# A nanobody against L-fuculose phosphate aldolase

The nanobody covered a surface of L-fuculose phosphate aldolase, from Pseudomonadota, that was built mostly of loops. A phenylalanine-bearing stretch near the enzyme's N-terminus formed one part of the site, and loops from farther along the chain added histidines, prolines and charged side chains.

Target sequence: MNSPHDSFAAFAIPTPLGAPLPKPQVFDNVALERADRKLRLAVAFRIFARFGLAEGIAGHITVRDPEFHDRFWVNRYAQHFSSIHPDDLILVDEAGGLHHGEGPVNAAAMAIHAGIHATLPHVTAAAHTHTTHGRAFSARTRELAPINQEACLFYDDHVLFRGDVLVLGAEEGRRIAQSMGHKRAAVLLNHGLLTVGSSVDAAAYRFLAMERCAQVQLLAEAAGPLEVLSDAEAREVFRLLGSDYVAWLGYQGLYEQVLREHPELTSAR

Starting nanobody sequence: QLQLVESGGGLVQAGGSMRLSCAASRNFDGLYMGWHRQAPGKQRELVAKILAEFPEYADSVKGRFTISRDNTKNTVYLQMNSLKVEDTAVYYCAAWNDYYGESYWGQGTQVTVSS

Nothing was measured in a laboratory: all structures and binding outcomes were computed. Residues are numbered sequentially along each chain, not by an antibody convention, and every mutation belongs to the binder.

In the starting design, the binder's CDR2 loop lay against the target's L120, P121, H122, G181 and H182. Its CDR3 loop reached the target's K23 to V26 and S243 to Y245 segments and formed salt bridges with K23 and R184. Binder L46 and K49 rested on the target's F8.

## CDR2 and the loops around the target's histidines

The first variant combined E56Y with D98N. In CDR2, E56 had only grazed the target's H182. In CDR3, D98 had formed the salt bridge with target R184, lain against S243 and D244, and hydrogen-bonded to the backbones of D244 and Y245. The pair was predicted to bind worse than the starting design and was dropped. No reliable binding geometry emerged. Losing the salt bridge was a plausible cost, but this variant could not separate the two mutations.

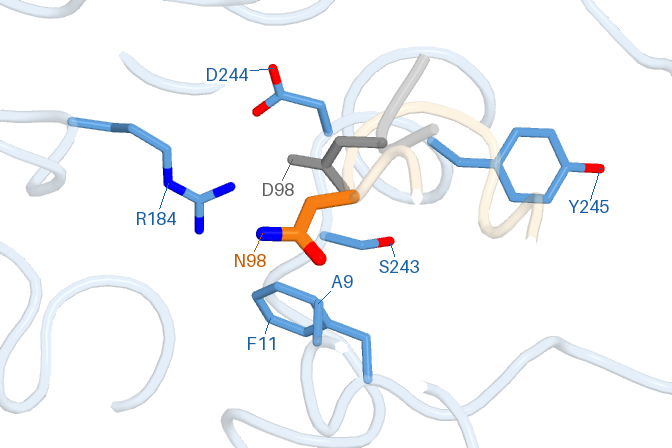
D98N overlaid on the earlier design's pose, with the old side chain in gray, the new one in orange, and target residues including R184, S243, D244 and Y245 in blue. Throughout, dashed lines are the polar contacts of just the one model drawn; only those that persist from model to model count as bonds in the text.

E56D shortened the glutamate at the edge of target H182 by one methylene group while keeping its charge. Predicted affinity rose, and this became the best design so far. D56 hydrogen-bonded to the target's H182 and touched F8. The nanobody also shifted: its Y99 gained target D244 and W248, its W96 left target F11 and I13, and its D98 stopped packing against target D244. The shorter acid may have fitted more easily beside the histidine, although the wider movement could also have contributed.

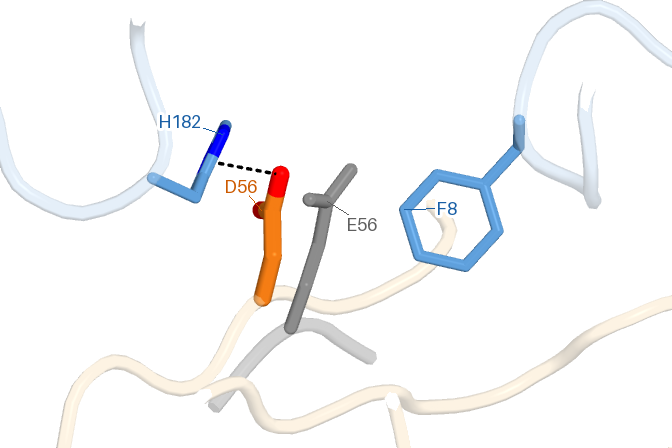
E56D with the target's F8 and H182.

F54Y added a hydroxyl to the CDR2 ring that lay on the target's L120 and G181. This variant scored far below the best design so far and could not be placed on the target with confidence. The tip of the ring may have had no room for another atom, or no partner for a buried polar group.

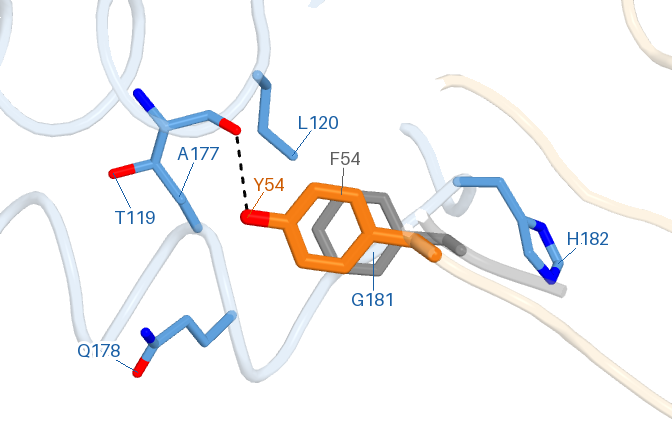
F54Y among the target's T119, L120, Q178, G181 and H182.

D56F put an aromatic ring in place of the aspartate that touched target F8 and hydrogen-bonded to H182. The mutation was predicted to diminish binding greatly, so D56 stayed. There was no dependable pose to inspect, but phenylalanine was probably too bulky or too nonpolar for a place that had suited a small acid.

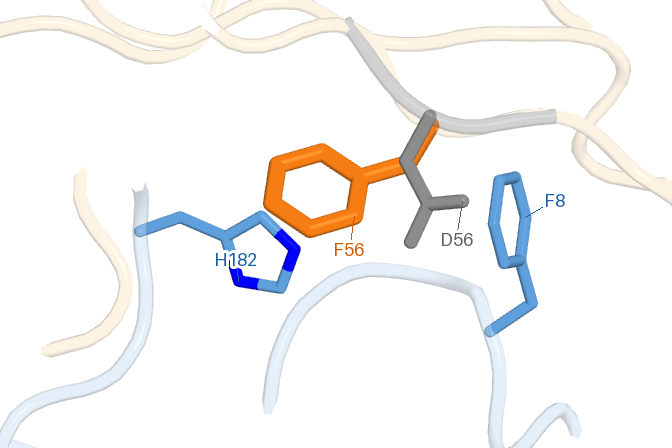
D56F laid onto the earlier pose, beside the target's F8 and H182.

Another variant joined D56E, which lengthened that same aspartate, to Y99P in CDR3. Y99 had contacted the target's P24, S198, S199, D244 and W248, with a hydrogen bond to S199. Predicted affinity fell steeply, and the binding geometry was uncertain. Glutamate had already scored below aspartate at position 56. Proline probably added to the cost by removing a broad contact surface and constraining the loop, though it was not tested alone.

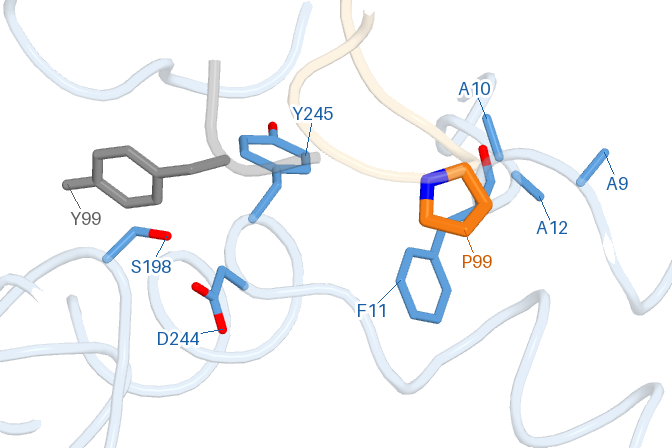
Y99P superimposed on the earlier pose, with target residues including F11, S198, D244 and Y245.

A52L enlarged the CDR2 alanine whose methyl group sat against the target's P121. The variant was predicted to bind much worse, and alanine was retained. No convincing pose was found; a likely explanation was that the two loops approached too closely to admit leucine.

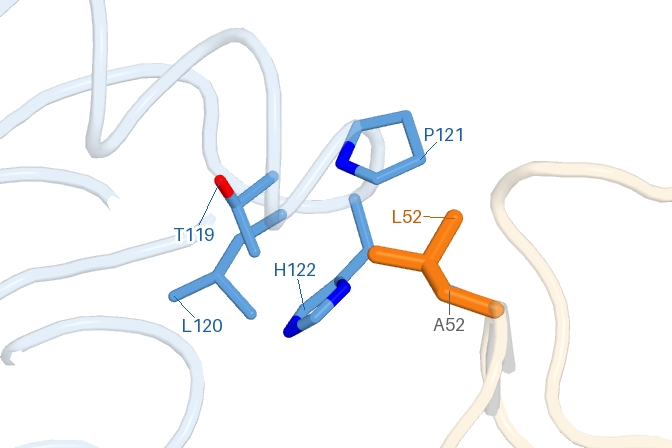
A52L overlaid on the earlier pose, next to the target's T119, L120, P121 and H122.

## Packing and charge across the binding loops

L51I and W96F were made together. In CDR2, L51 had rested against the target's H122 and H182, while W96 in CDR3 had no stable target contact in the best design so far. The double mutation was predicted to boost binding, and both changes were carried forward alongside E56D.

I51 kept both histidine contacts, and F96 settled against the target's F8, A10, F11 and S243. As the pose adjusted, binder Y32 and H36 reached target F8 and binder F54 reached target H122, while binder Y99 gave up target D244 and W248. The smaller ring at position 96 may have let the target's N-terminal stretch nestle closer, but neither mutation could be credited individually.

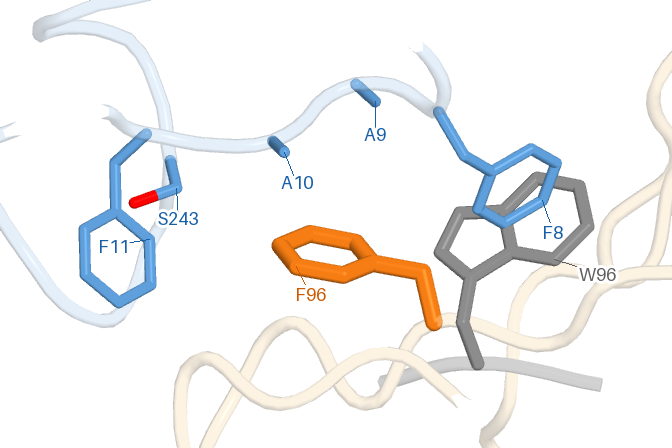
W96F with the target's F8, A9, A10, F11 and S243.

D98T replaced the aspartate that paired with target R184 and hydrogen-bonded to the backbones of D244 and Y245. It scored far below the best design so far and gave no trustworthy pose. Threonine lacks the charge for a salt bridge, and its branch next to the backbone may also have disturbed those hydrogen bonds.

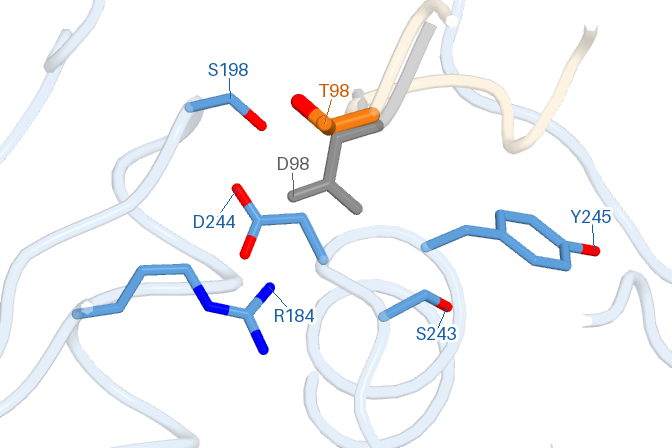
D98T near the target's R184, S198, S243, D244 and Y245.

F54N substituted a small amide for a ring that now touched the target's L120, H122, G181 and H182. Predicted affinity fell sharply. N54 retained only the G181 contact, and binder F96 lost target S243. Together with the tyrosine result, this suggested a snug site that needed filling with a nonpolar group.

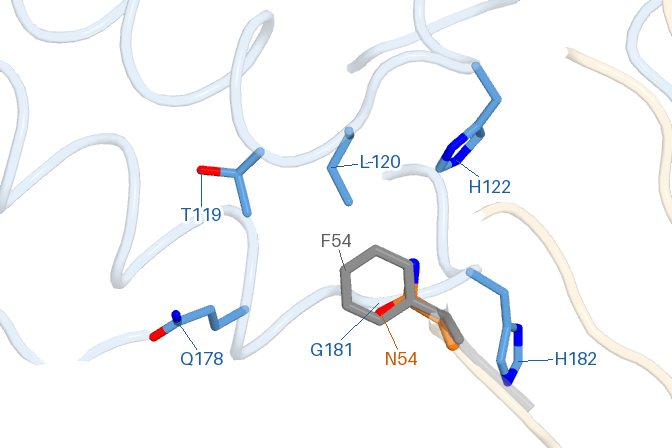
F54N with target residues including L120, H122, G181 and H182.

D98N, this time alone, neutralized the partner of target R184 while nearly preserving its shape. The variant was predicted to bind worse and was set aside. N98 kept the hydrogen bonds to the target backbone at D244 and Y245 but lost the salt bridge and the S243 contact. The negative charge therefore seemed worthwhile, even with the target's acidic D244 close by. The surviving hydrogen bonds may explain why asparagine cost less than threonine.

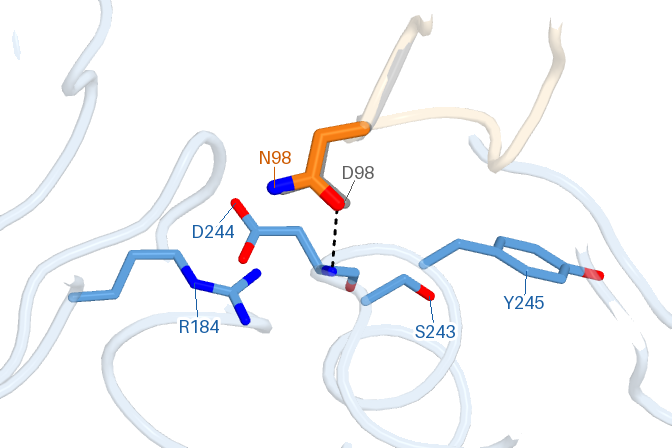
D98N beside the target's R184, S243, D244 and Y245.

G34W and D98Y introduced two large aromatic groups. G34 in CDR1 had made only glancing contact with target F8, and D98 still held its salt bridge and hydrogen bonds. This combination scored far below the best design so far, with no well-defined pose. Tyrosine removed the charge at position 98 and either ring could have crowded the interface, so the effect of G34W itself remained unknown.

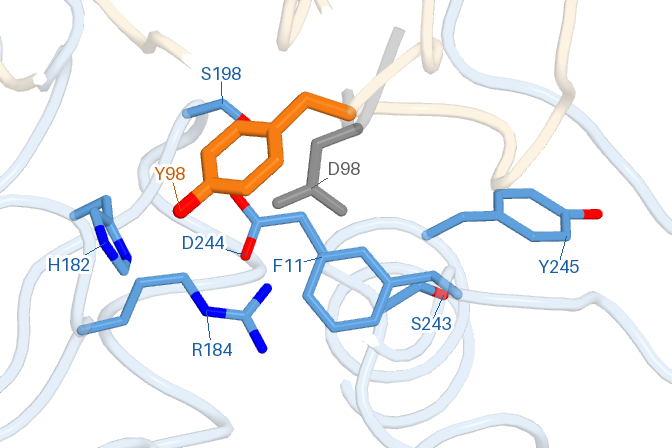
D98Y amid target residues including H182, R184, S243, D244 and Y245.

## Around the target's N-terminal stretch and H182

A95L extended a CDR3 alanine that just brushed the target's F8. It was predicted to diminish binding and was not kept. L95 found no lasting target contact, and the neighboring F96 lost target S243. The added bulk may have nudged the loop out of place without offering anything in return.

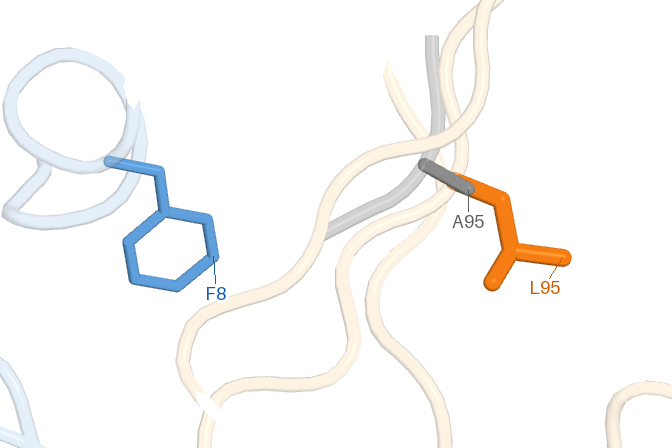
A95L and the target's F8.

D56E restored the longer acid where aspartate now simply rested against target H182. Predicted affinity fell, in agreement with the earlier comparison of these residues. E56 touched and hydrogen-bonded to H182, and binder E102 gained a salt bridge with target K23. However, the glutamate also approached the target's D156, and binder F54 lost target H122. Repulsion between the acids and poorer packing probably outweighed the gains, which suggested that a hydrogen bond to H182 was not in itself aspartate's advantage.

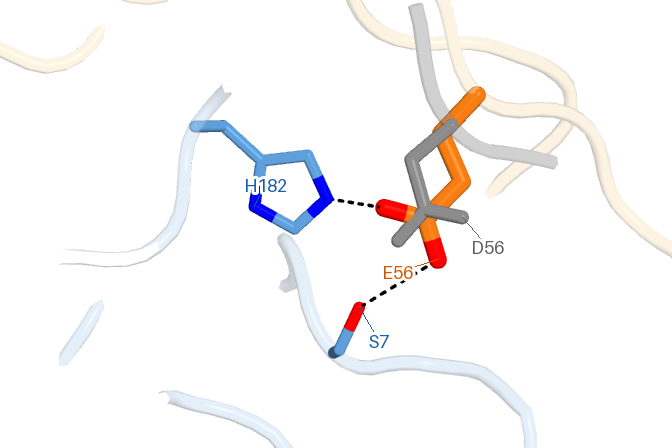
D56E with the target's S7 and H182.

G101W placed an indole on a CDR3 glycine that had lightly touched the target's K23 and Y245. The variant was predicted to bind far worse. W101 did reach target F11, I13, S243 and Y245, but the nanobody moved, breaking the salt bridge between its D98 and target R184. Its F54 and F96 also lost target H122 and S243, respectively. Making room for the ring apparently sacrificed more valuable interactions than it created.

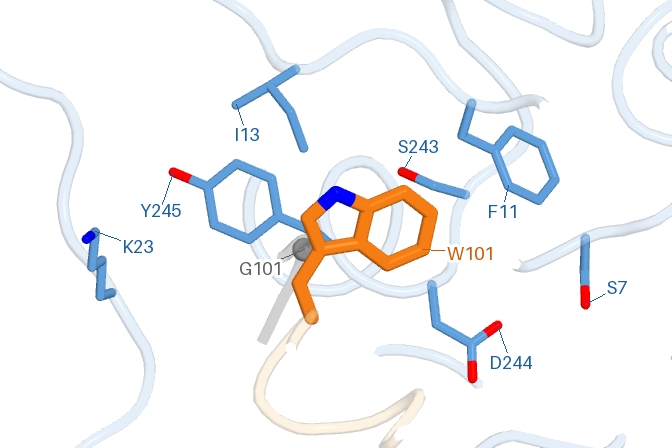
G101W among target residues including F11, I13, K23, S243 and Y245.

Y32W enlarged the CDR1 aromatic side chain that lay against the target's F8. It scored above the best design so far and took its place. W32 kept the F8 contact and extended to target F11 and H182. The broader ring probably helped by spanning the N-terminal stretch and the H182 loop without displacing other contacts.

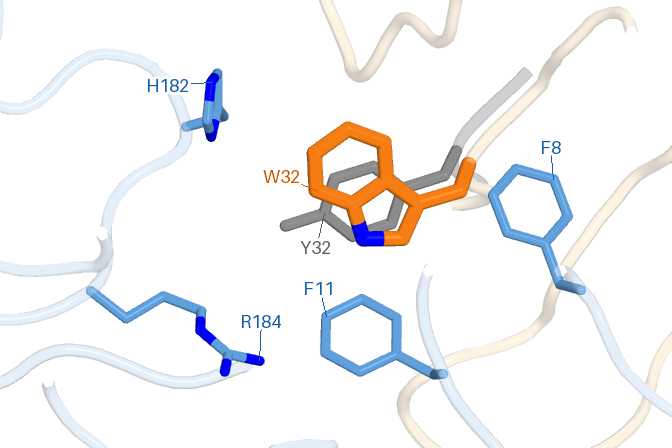
Y32W with the target's F8, F11, H182 and R184.

G101E added an acidic side chain to the glycine, whose backbone now hydrogen-bonded to target K23. Predicted affinity fell by a wide margin. E101 hydrogen-bonded to target S243 and touched Y245, and in the altered pose binder W32 and K49 formed hydrogen bonds to target H5 and S3, respectively. Meanwhile, binder F96 lost target F11 and S243, and binder Y99 lost a hydrogen bond to the backbone of target Q25. Two very different replacements had each moved the nanobody, suggesting that position 101 depended on glycine's small size or backbone freedom.

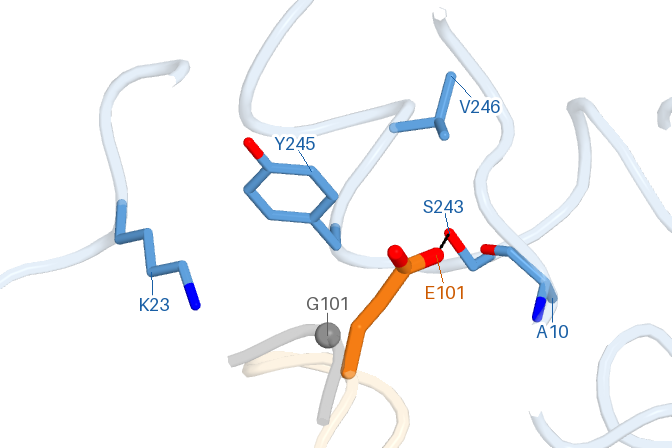
G101E near the target's A10, K23, S243, Y245 and V246.

## The interface as a whole

The best design overall carried Y32W, L51I, E56D and W96F. It was predicted to bind far better than the starting nanobody, and its interface was modelled with confidence.

Final nanobody sequence: QLQLVESGGGLVQAGGSMRLSCAASRNFDGLWMGWHRQAPGKQRELVAKIIAEFPDYADSVKGRFTISRDNTKNTVYLQMNSLKVEDTAVYYCAAFNDYYGESYWGQGTQVTVSS

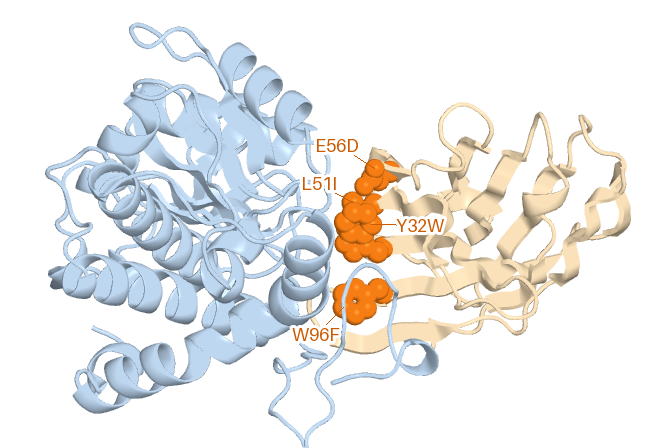
The whole final complex, with the target in pale blue, the binder in pale orange and the side chains that differ from the start as orange spheres.

The predictions favored a binder that gathered aromatic rings around the target's F8 and F11: tryptophan at position 32 and phenylalanine at 96, the latter tested only together with isoleucine at 51. Against the target's L120 to H122 stretch and H182 loop, they favored a close-fitting CDR2, with a small alanine at 52, an unsubstituted phenyl ring at 54 and a short acid at 56. In CDR3, they favored aspartate at 98 to engage both target R184 and the nearby backbone, and glycine at 101. Between these, binder Y99 and Y100 covered the patch around target P24.

The changes to avoid, according to the predictions, were extra bulk at binder positions 52, 95 and 101, a polar group at 54, a longer acid or a ring at 56, loss of the charge at 98, and probably proline at 99. New contacts tended to improve predicted binding when they left the packing of binder F54 and the salt bridge to target R184 intact.